# Reading a nanobody interface, edit by edit

The target was a virulence factor domain-containing protein from candidate-phylum bacteria, possibly a single domain of it. The binder was a 121-residue nanobody.

Target sequence: MATYRVISWKGIPSLVEAQDGDRTTRTPLSQRFQDLIDAAAMRQGASESQAYLDGWEAGPVSDRPGSADAVAQAVVAELEGTFEEVLRKTLPSPSPS

Starting nanobody: AVQLQASGGGFVQPGGSLRLSCAASGFDPGLRHSGWFRQAPGKEREFVSSISWRGTITNYADSVKGRFTISRDNSKNTVYLQMNSLRAEDTATYYCAKSYTAIFEDFVDYWGQGTQVTVSS

Modelled complex:
């Protein structure tokens, strides 16, 4: 049994942190998620240092069967599968006029 | 394992300039955020500056805005801190840091060895 949480920037996932007993793992998502975070921050005018830092958040701690490594890999794989949805929600096309 | 080596410290008069470098050995493409902290004698370590992998997002502590500039050269796996208009209160040991996410003390994944900066007349 492991616990895990997702570290995100304003809802865009970046990292899965998992723990079993005294072992903690930190597994980053692929670069495309960090690129999306950077693009969203620039679009929202978060060139101000504090606004960018304030956007980082830790999600709720959850439990899942398995080792910290196995849980982190599984959660990362699930989040990677959501990339297109996250992209659409983060950088929507302009409304047609 | 990633190791960080900070260099470029030294003695300088008030108003002078120094450029710190942080070279990383080892490659981990997930370590995307880099930054600088400093600790003066008798004080807690404090954030100085951070930079994202592509250099598009930079952050500075209010005490150094306009005087310090962070930059990076990813081809050399090196991060720089250009420190201008130095003051006595900038005297500290400067530490470079890297993280998988943003640079916070709670999320720093790797710390470098310190390099001493001393500003005195």

The target's site included hydrophobic residues on strands (I7, L15, P28, W56) and a helix (Y52, L53). Its polar residues included helical Q31, Q34, D35 and D38, strand residue R26, and loop residues S47 and S49.

Numbering is sequential along each chain and follows no antibody scheme. All edits were to the binder, and each mutant was compared with the baseline, the best design up to that point. Every structure and binding outcome here was computed, not measured.

## 1. T58→I

T58, in CDR2, only grazed target S47. Predicted binding after the edit was about the same, so the baseline stayed. Isoleucine also just brushed that serine, suggesting a peripheral position.

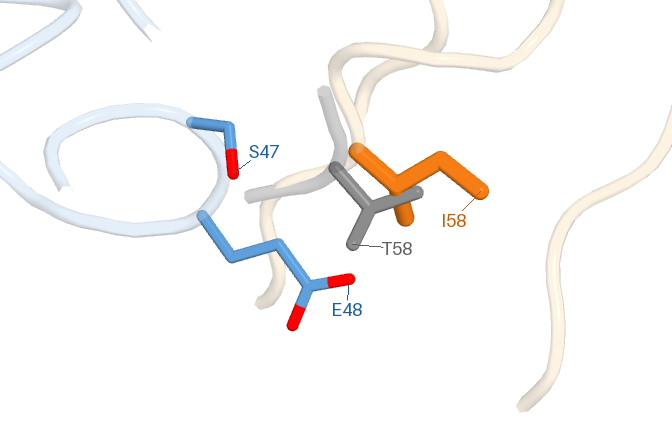
T58→I beside target S47 and E48, with the old side chain gray, the new one orange and target residues blue. Dashes in these pictures mark polar contacts in a single prediction; the text goes by what most predictions agree on, which may be fewer bonds.

## 2. T101→M + A102→F

In CDR3, T101 rested against target L15 and W56, and A102 against that same tryptophan. This mutant was predicted to bind about as effectively as the baseline and was not kept. M101 additionally reached target I7, and F102 target Y52 and L53, while binder Y100 lost target L15. The extra hydrophobic contact brought no evident benefit.

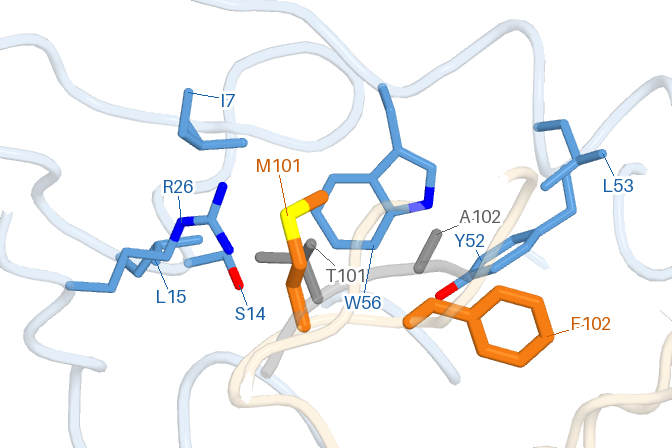
T101→M + A102→F among target I7, L15, Y52, L53 and W56.

## 3. T58→I + A102→P

T58 skimmed target S47, and A102 lay against target W56. After these edits, the binder was expected to hold on more loosely than the baseline. No reliable bound arrangement emerged. Since T58→I alone had been neutral, proline was the likelier cause, perhaps by restricting the CDR3 backbone.

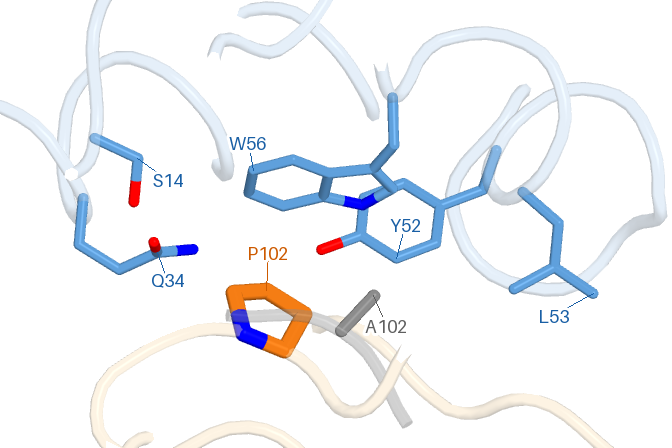
A102→P near target Y52, L53 and W56.

## 4. S52→K + R54→S + T101→D

In CDR2, S52 lightly touched target D38 and R54 formed a salt bridge with target D35, while CDR3's T101 met target L15 and W56. The mutant was a weaker predicted hit than the baseline and could not be placed with confidence. Removing a salt bridge or putting charge against hydrophobic residues could each be costly, but the edits were not separated here.

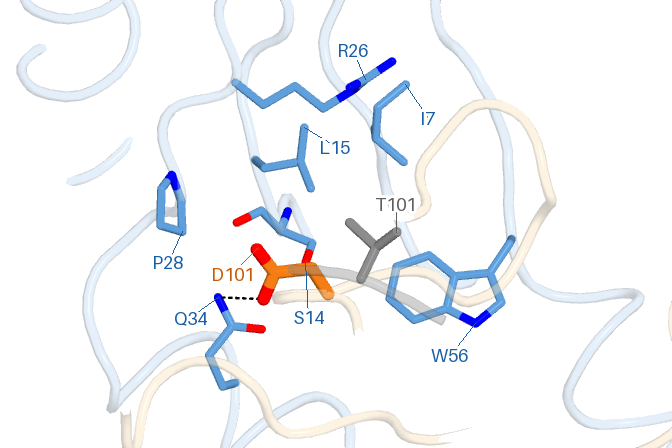
T101→D near target I7, L15 and W56.

## 5. S52→R + F104→L

S52 sat at the edge of target D38, and F104 leaned on target L53 and W56. Modelled binding after the pair was weaker, and the binder's position was uncertain. Arginine may have been too bulky, though leucine could also have contributed.

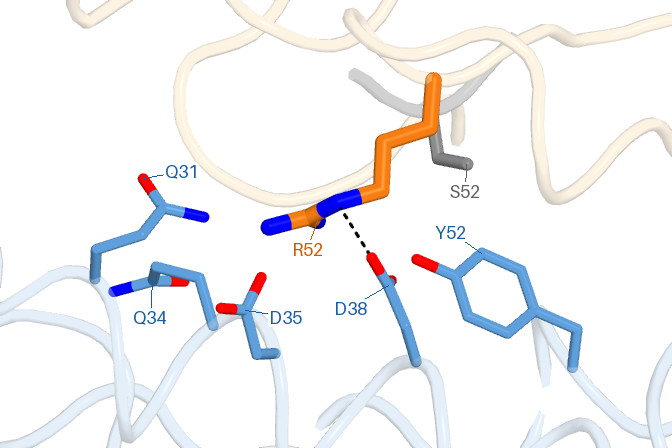
S52→R near target Q34, D35, D38 and Y52.

## 6. A102→V

A102 contacted target W56. The valine mutant was computed to be about as effective a binder as the baseline, which stayed. Valine kept the tryptophan contact, while binder F104 lost target L53. Modest added bulk seemed tolerable.

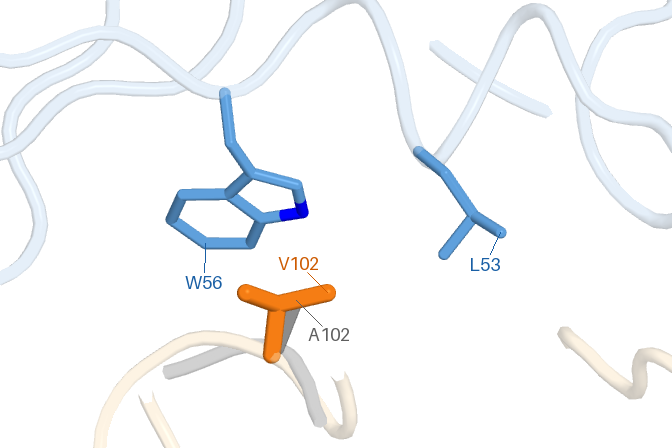
A102→V beside target L53 and W56.

## 7. S52→K

S52 made only glancing contact with target D38. With lysine there, the binder's predicted grip was looser than the baseline's, and no dependable complex was obtained. Lysine near aspartate might look attractive, yet every mutant with a long, positive residue here fared worse, possibly for lack of room.

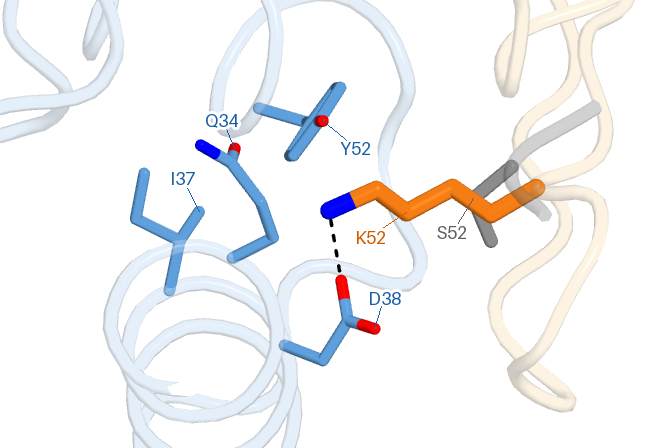
S52→K near target Q34, I37, D38 and Y52.

## 8. T101→Y + D109→V

T101 touched target L15 and W56, and D109 formed a salt bridge with target R26. The result was a comparable predicted hit, leaving the baseline unchanged. Y101 added target I7, while V109 had no lasting partner. Binder H33 gained target W56, but binder R32 and Y100 lost packing against target Q31 and P28, respectively. Gains and losses may have cancelled.

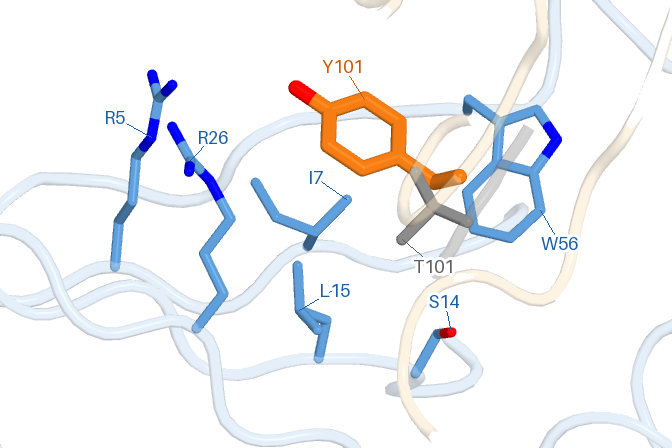
T101→Y among target I7, L15 and W56.

## 9. A102→G

The methyl group of A102 sat against target W56. Predicted binding after its removal was stronger, and this mutant became the baseline. Glycine scarcely touched the tryptophan, and binder F104 lost target L53, so the contacts did not explain the gain. Glycine's backbone freedom may have eased the loop's fit.

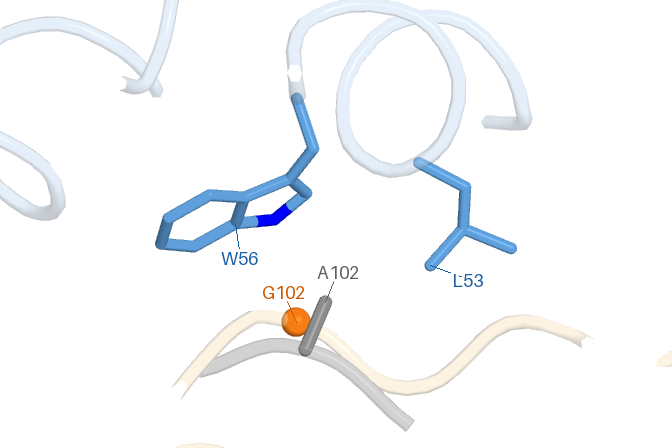
A102→G beside target L53 and W56.

## 10. T56→S

In the new baseline, CDR2's T56 hydrogen-bonded to target D38. The serine mutant was predicted to bind about equally well and was set aside. Serine only brushed target D38, M42 and S47, suggesting that the hydrogen bond had contributed little.

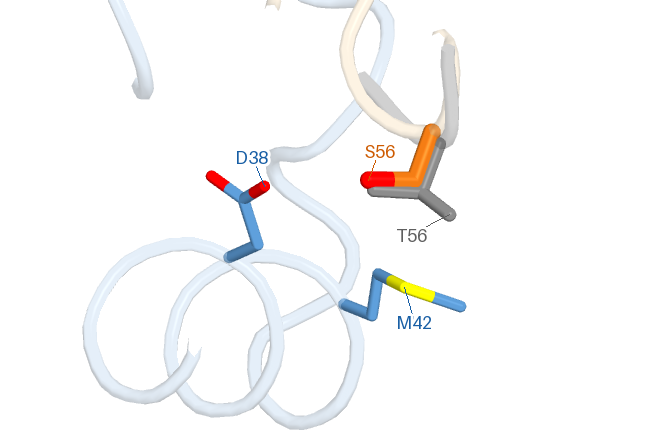
T56→S beside target D38 and M42.

## 11. T101→V + F104→I

T101 now lay against target I7 and L15, and F104 against target W56. After these edits, the binder was expected to hold on far more tightly, and both were carried forward.

V101 added target W56, and I104 added target L53. Binder F107 also gained target W56, while binder H33 lost its packing against target Q34. Valine replaces threonine's hydroxyl with a methyl, plausibly suiting this hydrophobic patch, and isoleucine may have fitted more easily than a ring. Neither edit was tested alone.

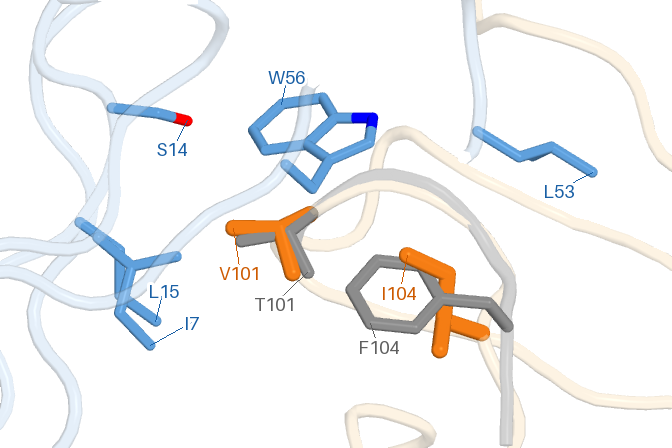
T101→V + F104→I among target I7, L15, L53 and W56.

## 12. R54→K + Y100→Q

R54 paired with target D35, while Y100 spread across target L15, R26 and P28. This mutant was a weaker computed hit than the baseline. Lysine preserved the salt bridge and binder N59 gained target Y52, but Q100 retained only target L15. Losing the aromatic surface was a plausible cause, although a cost from lysine could not be excluded.

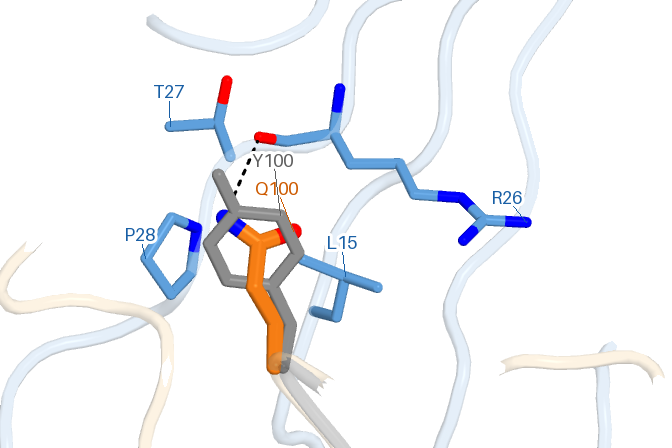
Y100→Q near target L15, R26 and P28.

## 13. H33→F + F107→G

CDR1's H33 hydrogen-bonded to target Q34 and touched target W56, while F107 covered target I7 and W56. Predicted binding after the edits was far weaker.

F33 met target Q34, Y52 and W56 without the hydrogen bond, and G107 merely grazed target R26. Binder F47 and N59 lost target L53, and binder I104 lost target W56, although binder T56 regained its bond to target D38. Removing a polar anchor, a large hydrophobic side chain or both probably unsettled the wider interface.

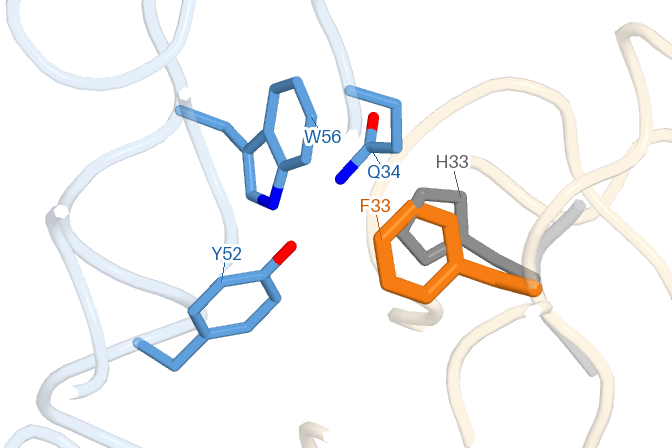
H33→F among target Q34, Y52 and W56.

## 14. I103→L + I104→T + F107→Y

I103 skimmed target L53, I104 contacted target L53 and W56, and F107 met target I7 and W56. The mutant was modelled as a similarly effective binder, so the baseline stood. L103 remained marginal, T104 kept only target L53, and Y107 preserved both of the ring's contacts. Binder H33 gained target Y52. Retaining an aromatic ring at 107 may have kept the changes tolerable.

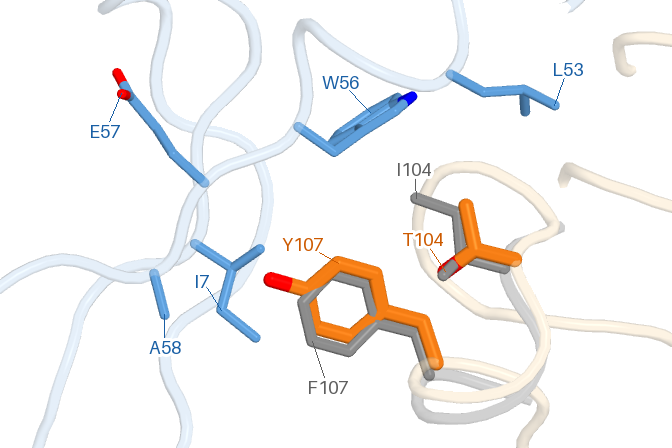
I104→T + F107→Y near target I7, L53 and W56.

## 15. R32→I + G102→M + D109→E

CDR1's R32 hydrogen-bonded to target Q31 and the backbone of target L29, and lay along target Q31 and Q34. G102 grazed target W56, and D109 paired with target R26. After the edits, the binder was predicted to hold on far more loosely than the baseline. With no trustworthy bound structure, contacts offered no explanation. Giving up the favorable glycine may have contributed, but no edit was isolated.

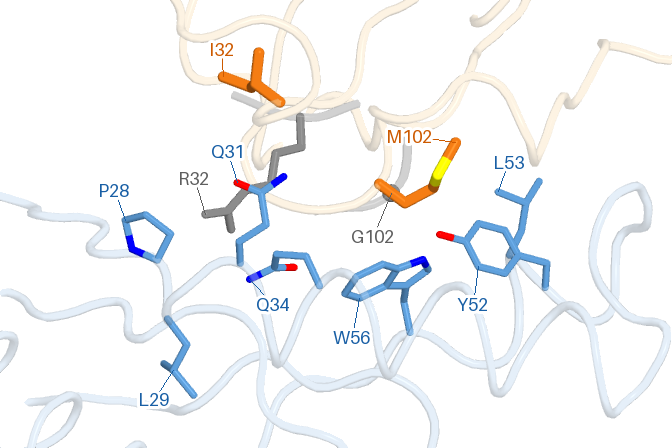
R32→I + G102→M near target L29, Q31, Q34 and W56.

## 16. R32→L + T56→K + Y100→W

R32 engaged target L29, Q31 and Q34, T56 lightly touched target D38 and M42, and Y100 covered target L15, R26 and P28. This mutant was a stronger predicted hit and became the baseline.

L32 made no persistent contact, K56 only brushed target D38, M42 and S47, and W100 rested on target L15 and P28. Binder W53 gained packing against target Q31, Q34 and D35, while binder I57 lost target D38 and binder I104 lost target W56. The new packing, the larger ring or lysine's charge near an acidic helix might each have helped.

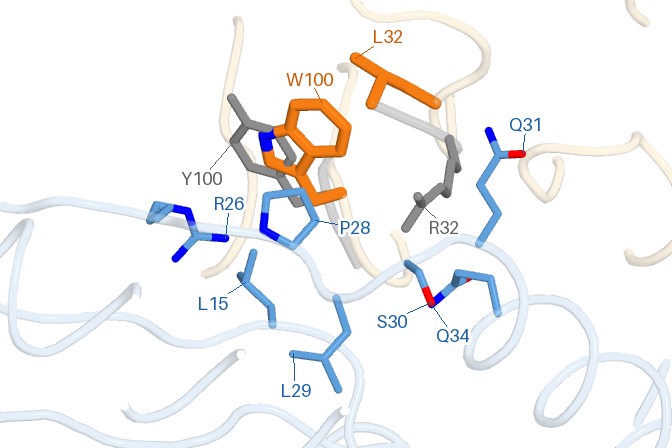
R32→L + Y100→W near target L15, P28, Q31 and Q34.

## The best design and what the target wants

Mutant 16 was best overall, with predicted binding far stronger than the start's. It carried R32→L + T56→K + Y100→W + T101→V + A102→G + F104→I.

Final sequence: AVQLQASGGGFVQPGGSLRLSCAASGFDPGLLHSGWFRQAPGKEREFVSSISWRGKITNYADSVKGRFTISRDNSKNTVYLQMNSLRAEDTATYYCAKSWVGIIEDFVDYWGQGTQVTVSS

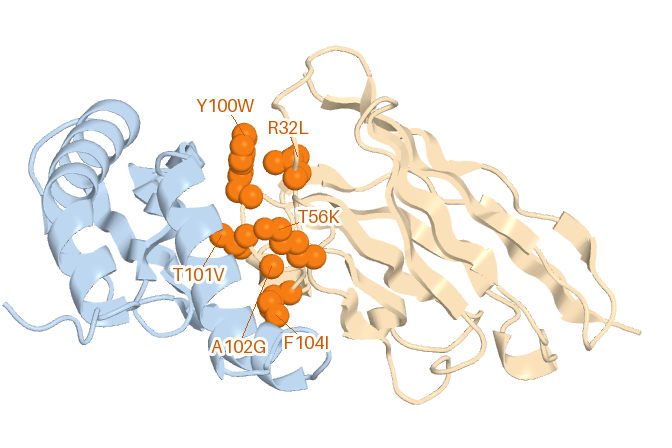
The final complex, with the target pale blue, the binder pale orange and side chains that differ from the start shown as orange spheres.

The predictions favored a hydrophobic CDR3 face over target I7, L15, P28, L53 and W56. On the binder, that meant aromatic rings at 100 and 107, valine at 101 together with isoleucine at 104, and glycine at 102. Threonine at 104 and tyrosine at 107 were tolerated in combination.

Polar partners completed the modelled interface: binder H33 with target Q34, binder W53 with target D38, and binder N59 with the backbone of target S49. Binder R54 and D109 supplied opposite charges for target D35 and R26, although one mutant lost the latter bridge without a net penalty. Binder I57 and framework F47 added packing against target Y52 and L53, respectively.

The predictions argued against long, positive side chains at binder position 52 and probably proline at 102. Less certainly, because the edits came in groups, they disfavored charge at 101, loss of the rings at 100 or 107, and loss of the hydrogen bond at 33. Overall, they favored a well-fitted hydrophobic loop with polar support, and added bulk alone was not enough.